# Reshaping a nanobody against a DUF4440 domain-containing protein

The target was a DUF4440 domain-containing protein: MNNDSTVIKELEAQRYLAMRQGDLPAFERLSHPQLTYVHSNGVQDSLSSYLSKCRDGLYVYHRIDHLIHQVRCSGDTALVFGEMSADITSHGVAKTIHNRTLTVWVKAGLQWQFFAYHPTPMAKPSAL

The starting binder was a nanobody (VHH): QVQLVESGGGSVQAGGSLRLSCAASGNVGSINAIGWFRQAPGKEREGVAALNTAGLKAYYADSVKGRFTVSLDNAKNTVYLQMNSLKPEDTALYYCAAAKEPVSSGFRDPKLYDYWGQGTQVTVSA

Here is the predicted structure of the unmutated complex.
Amino acid sequence: MNNDSTVIKELEAQRYLAMRQGDLPAFERLSHPQLTYVHSNGVQDSLSSYLSKCRDGLYVYHRIDHLIHQVRCSGDTALVFGEMSADITSHGVAKTIHNRTLTVWVKAGLQWQFFAYHPTPMAKPSAL
Amino acid sequence: QVQLVESGGGSVQAGGSLRLSCAASGNVGSINAIGWFRQAPGKEREGVAALNTAGLKAYYADSVKGRFTVSLDNAKNTVYLQMNSLKPEDTALYYCAAAKEPVSSGFRDPKLYDYWGQGTQVTVSA
């Protein structure tokens, strides 16, 4: 495992922690300005719309568990294949979600930045 | 192929503040850490702070903890060293250095760093 893979695993954990804590400044510092965030229901947010909805209480994460299956680094791009499970309130509706996930990090200048997120709902949780 | 240019040095009274800048250019994508070192006359160069730029994790020598803070402006490829509550013992030539590999608690080892700036003088009077 190279140093980039270790750094990416740490960043992935920091991202989920920021989401669970509602630490929007931390989430923003981790993110590329042109972030594309897809939700398991197919809704797409930009960084600004995601943050705005979090501030308005439309996305609230009460519990997040995640598991990294693989980190694939190629040049300035890193792909994180994993799973996440969460208890959330979304637009006032409480629910539990289970997703297989792809997260993309890109190195822009000196910093790896969260660039894209694309989940696939799981019918049955695997390891979480 | 990476160039580092420090700026922001100068003279200040004890208790004052200065902010140093380390502007990186060239193949900056190859860099994973920026460190700050200082060298007083007759002394060996010592590491005072470092930032793993990829993960934004900072390390500090005990002598500067709570007084110095590193930060990154990624749009400008610039790392800052904010120095508060300065003491005469902080008087030194300050260098930034860049490493291709992330650093850890061993961040103070100058051998970890592949590129070096020319230095900027900080003088703190009693």
């Amino acid at each position: 495992m190279n140093n980039d893979s270790t750094v990416i695993k740490e960043l992935e954990a920091q991202r989920y922690l920021a989401m669970r804590q509602g630490d929007l400044p931390a989430f923003e510092r981790l993110s590329h300005p042109q972030l594309t965030y897809v939700h398991s229901n197919g809704v797409q947010d930009s960084l600004s719309s995601y943050l705005s909805k979090c501030r308005d209480g439309l996305y609230v994460y009460h519990r997040i568990d995640h598991l990294i299956h693989q980190v694939r680094c190629s040049g300035d791009t890193a792909l994180v294949f994993g799973e996440m499970s969460a208890d959330i309130t979304s637009h006032g509706v409480a629910k539990t979600i289970h997703n297989r996930t792809l997260t993309v990090w890109v190195k822009a200048g000196l910093q790896w930045q969260f660039f894209a997120y694309h989940p696939t709902p799981m019918a049955k949780p695997s390891a979480l | 192929q990476v160039q580092l240019v420090e700026s922001g040095g100068g003279s200040v009274q004890a208790g004052g503040s200065l902010r140093l800048s380390c502007a990186a250019s060239g193949n900056v994508g190859s860099i994973n850490a920026i460190g700050w070192f200082r060298q007083a006359p007759g002394k060996e160069r010592e590491g005072v702070a470092a930032l793993n730029t990829a993960g934004l994790k900072a390390y500090y020598a005990d002598s500067v903890k709570g007084r110095f803070t590193v930060s990154l402006d990624n749009a400008k490829n610039t790392v800052y060293l904010q120095m508060n509550s300065l003491k005469p013992e902080d008087t030194a030539l300050y260098y930034c250095a860049a490493a291709k590999e992330p650093v850890s608690s061993g961040f103070r080892d100058p051998k970890l760093y592949d590129y070096w700036g020319q230095g900027t003088q900080v003088t703190v009077s009693a």

The site lay where the target's N-terminal helix neighbours a hairpin running from Lys107 to Gln113, with Gly109 and Leu110 at its turn. The binder met the hairpin with CDR1, CDR2 and framework residues Leu72 and Asn74, while CDR3 reached target Asn3 on the helix.

All structures and outcomes here were computed, and none was measured in an assay. Residues are numbered sequentially along each chain, without an antibody numbering scheme.

## V28L+N32S+G55R

Next to the starting design, the V28L+N32S+G55R variant was predicted to bind worse. Binder Val28 had rested against target Gly109, Asn32 had hydrogen-bonded to target Lys107, and Gly55 had only grazed the helix. The variant could not be placed reliably, so the cause remained unclear.

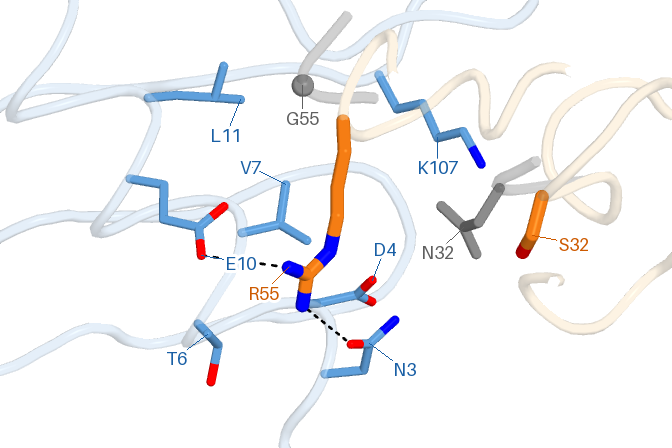
G55R and N32S, with old side chains in gray, new ones in orange, and target residues including Val7, Leu11 and Lys107 in blue. These views use one predicted model apiece and draw its polar contacts as dashes; only those that persist from model to model count as bonds in the text.

## I31M+N32L+T53N

I31M+N32L+T53N was a predicted regression from the starting design. Binder Ile31 and Thr53 had both touched target Leu110, and a leucine could not reproduce Asn32's side-chain hydrogen bond to target Lys107. Disturbing either spot may have mattered, but no dependable structure emerged.

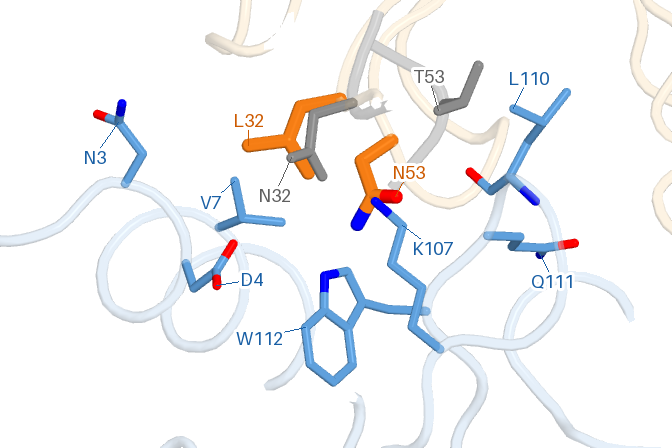
T53N and N32L near target Lys107, Leu110 and Gln111.

## T53V+P102G

T53V+P102G left the nanobody a weaker binder in the prediction. Valine lacks the hydroxyl with which binder Thr53 had bonded to the backbone of target Leu110, and glycine lacks the ring that Pro102 had laid against target Asn3. With the new pose uncertain, either loss was a plausible cause.

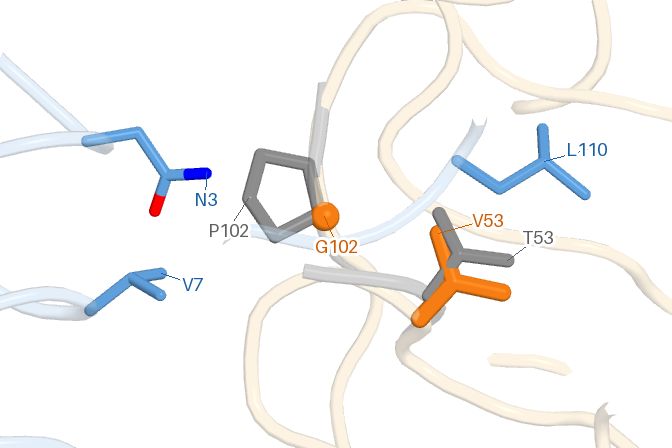
T53V and P102G with target Asn3, Val7 and Leu110.

## N32D+P102I

Introducing N32D+P102I improved predicted binding, and this variant became the current lead. Binder Asp32 turned the hydrogen bond with target Lys107 into a salt bridge and also bonded to target Asn3, though it sat near the like charge of target Asp4. Binder Ile102 kept proline's contact with Asn3 and extended to target Val7.

Elsewhere, binder Ala54 traded packing against target Trp112 for a backbone hydrogen bond, and binder Glu101 lost its bond to Asn3. Charge pairing and added hydrophobic contact could both have contributed to the gain.

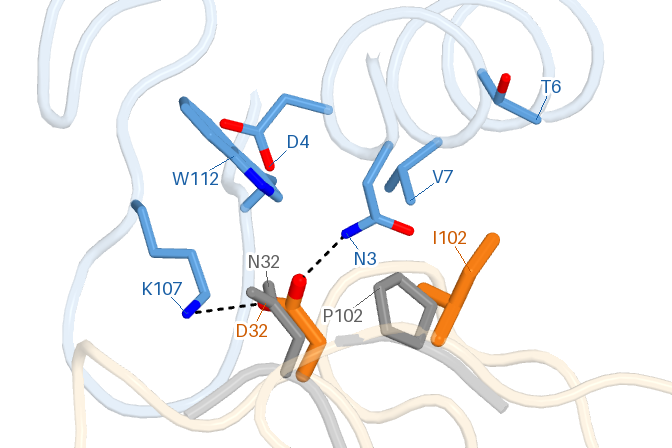
N32D and P102I among target Asn3, Asp4, Val7 and Lys107.

## S30A+I31L+K57D

Compared with the current lead, S30A+I31L+K57D was predicted to bind far worse. Binder positions 30 and 31 kept their contacts, but Asp57 put a negative charge beside target Glu10, which lysine had only brushed. Repulsion was a likely contributor. The backbone bond from binder Ala54 to target Trp112 also disappeared.

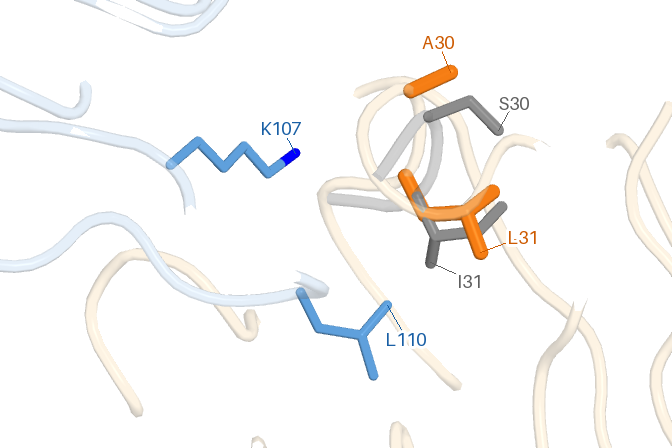
I31L and S30A beside target Lys107 and Leu110.

## I31W+D32T+L56S

I31W+D32T+L56S was a large computed step backward, with no trustworthy pose. Threonine could not keep binder Asp32's salt bridge, serine shortened a side chain that had touched target Gln111, and tryptophan may have been too bulky beside target Leu110.

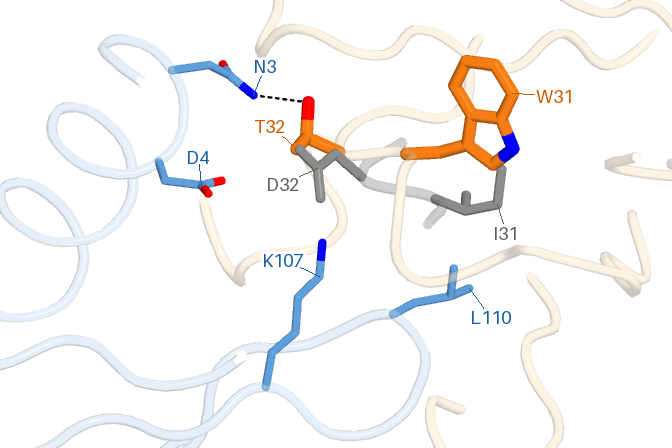
D32T and I31W with target Asn3, Asp4, Lys107 and Leu110.

## G29N+S30K+N52D

G29N+S30K+N52D made the nanobody a stronger predicted binder, and all three changes were carried forward. Binder Gly29 had offered only a backbone hydrogen bond to target Lys107. Asn29 kept it and used its amide to reach target Asp76 and the backbone of Lys107 and Gly109. Packing against target Asn3 shifted from binder Ile102 to Glu101.

Binder Lys30 hardly met the target and Asp52 made no lasting contact. Asn29 therefore looked like the main contributor, although it was never tested alone.

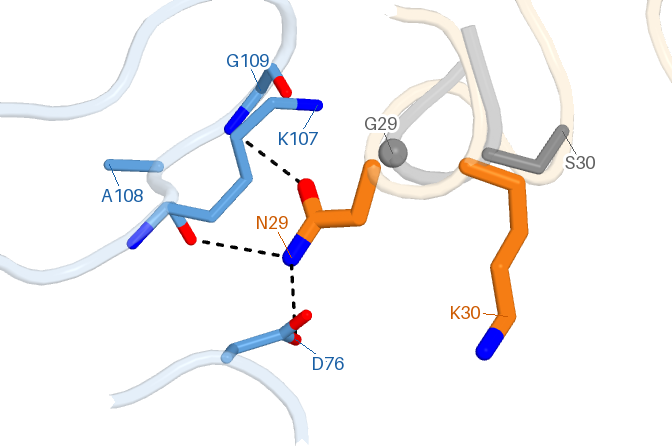
G29N and S30K near target Asp76, Lys107 and Gly109.

## T53D+G55R+I102V

In this lead, T53D+G55R+I102V severely impaired modelled binding. The changes put a charge at binder position 53, beside hydrophobic target Leu110, added a long charged side chain at 55, and trimmed the residue touching target Val7. No reliable pose was available to separate these possibilities.

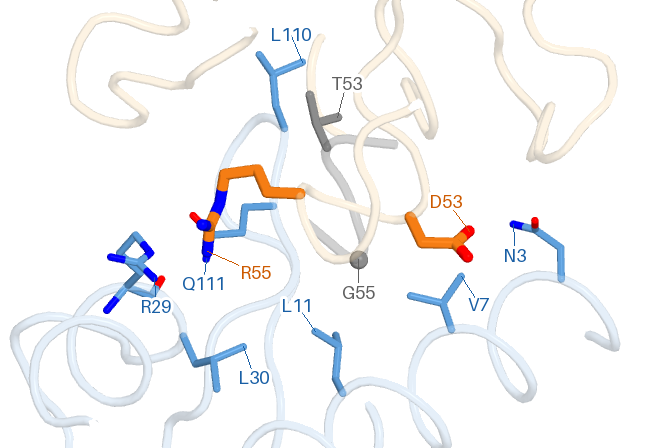
G55R and T53D, with the variant laid onto the earlier design's pose, near target Val7, Leu11 and Leu110.

## I102P

Next to the current lead, the I102P reversion was expected to bind far worse. Binder Ile102 had touched target Val7 and made a backbone hydrogen bond to target Asn3, whereas proline merely leaned on Asn3. Binder Ala54 also lost its bond to target Trp112. This single change showed that isoleucine mattered, perhaps because proline has less reach, no backbone NH and a restricted conformation.

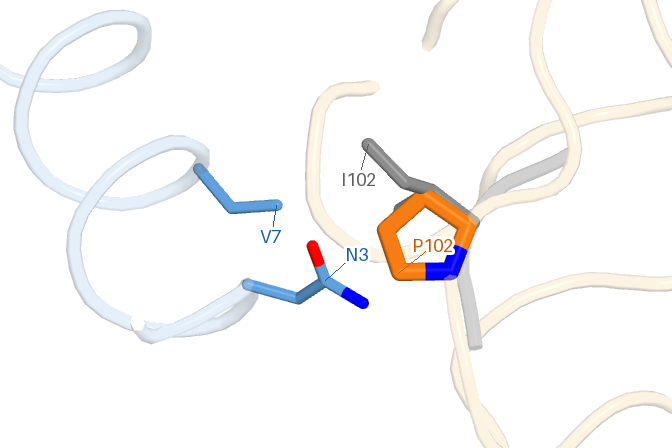
I102P beside target Asn3 and Val7.

## G55S+E101D

G55S+E101D was a steep predicted regression. Binder Ser55 preserved glycine's backbone bond to target Gln14, while the shorter Asp101 contacted target Asn2 instead of Asn3. Hydrogen bonds from binder Asp32 to target Asn3 and from binder Ala54 to target Trp112 were lost, suggesting that the disturbance spread beyond the changed residues.

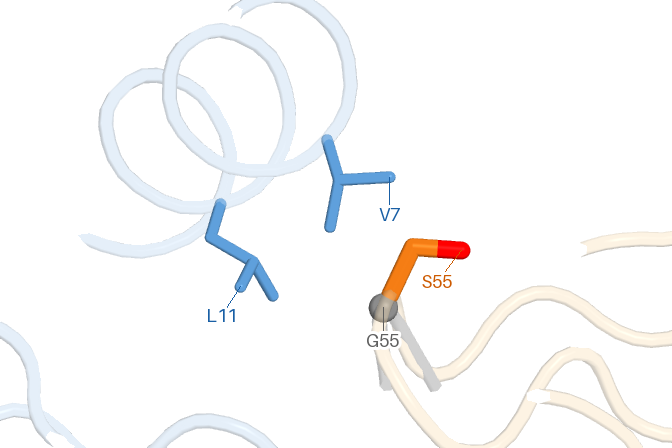
G55S next to target Val7 and Leu11.

## V28L+N29F+G55Y

V28L+N29F+G55Y left a much weaker binder in the calculation. Binder Leu28 touched target Leu110 instead of Gly109. Phe29 lay against target Asp76 and kept its backbone bond to Lys107, but gave up asparagine's side-chain hydrogen bonds.

Binder Tyr55 reached target Val7, Glu10 and Leu11 but lost the bond to Gln14. Binder Ile102 also left target Val7, and binder Leu72 left target Gln111. The new packing apparently could not repay these losses.

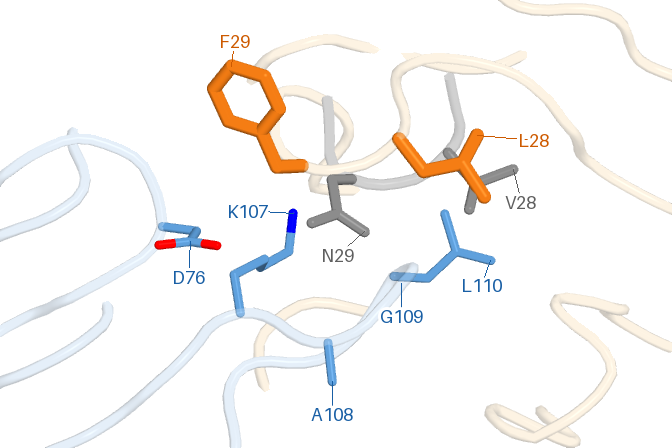
N29F and V28L with target Asp76, Lys107, Gly109 and Leu110.

## T53I

On its own, T53I sharply reduced predicted binding. Binder Ile53 nestled against target Leu110 and Gln111 but could not make threonine's hydrogen bond to the Leu110 backbone. Neighbouring Ala54 lost its backbone bonds to target Leu110 and Trp112, and binder Glu101 left target Asn3. New packing by binder Ala54 and Asn77 did not compensate, suggesting that the hydroxyl helped align CDR2 with the hairpin.

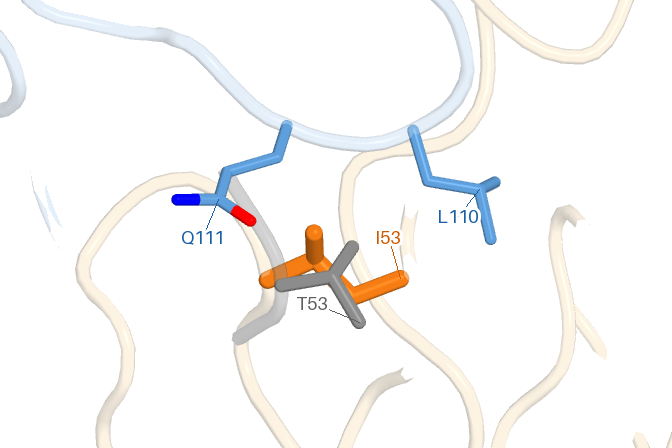
T53I against target Leu110 and Gln111.

## G55I

The G55I variant was predicted to bind better than the current lead and replaced it. Where glycine had no side chain, binder Ile55 covered target Val7, Glu10 and Leu11 while keeping the backbone bond to Gln14, a combination tyrosine had not achieved. Binder Lys57 gained a salt bridge to target Glu10, and binder Ala54 reached Val7.

Isoleucine seemed to suit this partly hydrophobic helix face. Ala54's bond to target Trp112 vanished here too, so that bond was evidently not essential.

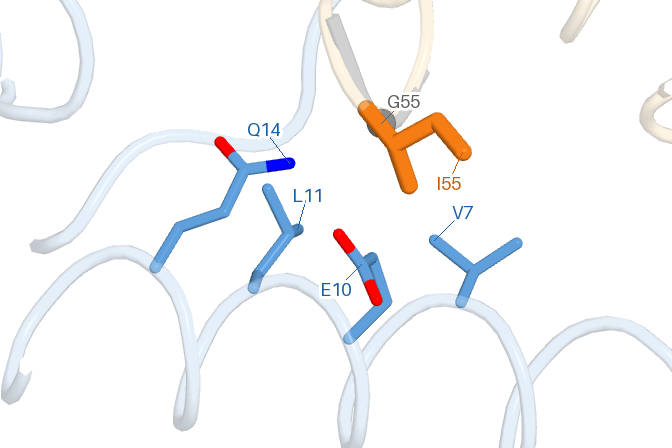
G55I with target Val7, Glu10, Leu11 and Gln14.

## T53Q+A54V

T53Q+A54V was a computed step down from the new lead. Binder Gln53 still touched target Leu110, and Val54 met target Val7 and Trp112, but neither kept its hydrogen bond to the Leu110 backbone. Binder Asn29, Ile55 and Leu56 also lost contacts. As with T53I, packing appeared a poor substitute for bonding to the hairpin.

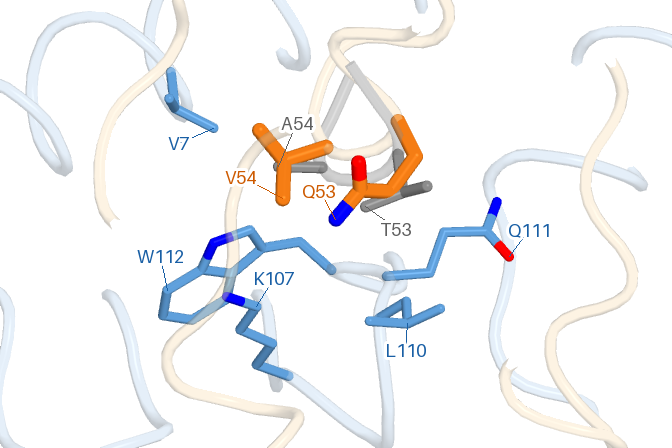
A54V and T53Q near target Val7, Leu110 and Trp112.

## N29G+K30S+I55P

N29G+K30S+I55P made the nanobody a far weaker predicted binder, with no convincing placement. It removed binder Asn29's amide and replaced the helix-facing Ile55 with a backbone-constraining proline. Either seemed a likelier cause than the loss of binder Lys30, which had only skimmed target Lys107.

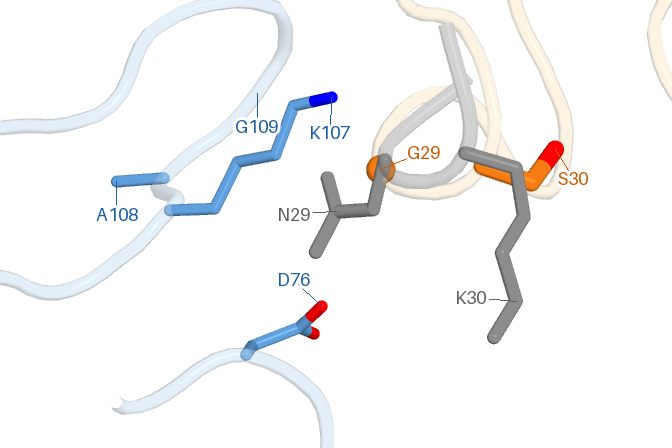
N29G and K30S beside target Asp76, Lys107 and Gly109.

## L56G+K57T

Introducing L56G+K57T had essentially no effect on predicted binding, and the current lead was kept. Binder Gly56 lost leucine's contacts with target Arg29 and Gln111, while Thr57 gave up the salt bridge to target Glu10 and only grazed Gln14. The contacts did not explain why this cost so little.

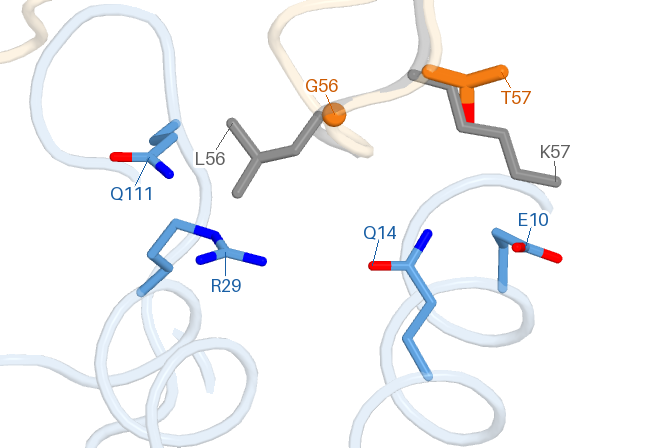
L56G and K57T with target Glu10, Gln14, Arg29 and Gln111.

## The final design

The best design carried G29N+S30K+N32D+N52D+G55I+P102I. It had a confidently modelled interface and was predicted to bind far better than the start.

Its sequence was: QVQLVESGGGSVQAGGSLRLSCAASGNVNKIDAIGWFRQAPGKEREGVAALDTAILKAYYADSVKGRFTVSLDNAKNTVYLQMNSLKPEDTALYYCAAAKEIVSSGFRDPKLYDYWGQGTQVTVSA

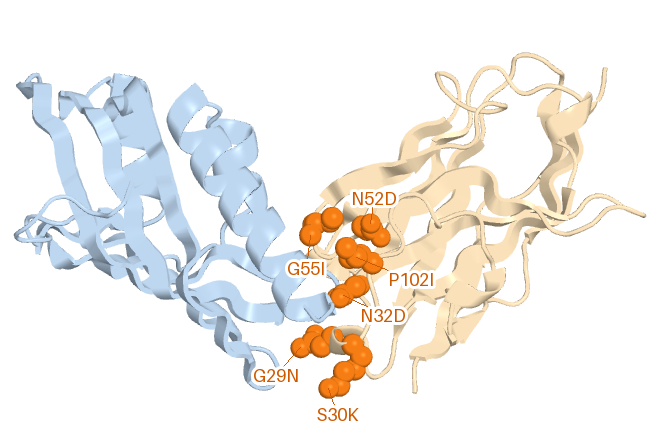
The final complex, with the target in pale blue, the binder in pale orange, and side chains that differ from the start as orange spheres.

## What this target wants from a binder

At the target's hairpin, the predictions favored compact polar side chains: binder Asn29 for target Asp76 and the turn's backbone, binder Asp32 for target Lys107, and binder Thr53 for the backbone of target Leu110. Of these, only Thr53 was tested by a lone change. Binder Val28, Ile31, Ala54, Leu72 and Asn74 completed this part of the interface.

At the target's helix, they favored isoleucine at binder positions 55 and 102, each supported by a single-change variant. Both combined hydrophobic contact around target Val7 with a backbone hydrogen bond.

Binder positions 56 and 57 looked more tolerant, although an acidic residue facing target Glu10 appeared risky. The predictions argued most clearly against proline at binder position 102 and against trading Thr53's hydrogen bond for bulk. Variants with arginine, serine, tyrosine or proline at binder position 55 also fared poorly, though each carried other changes that may have been responsible.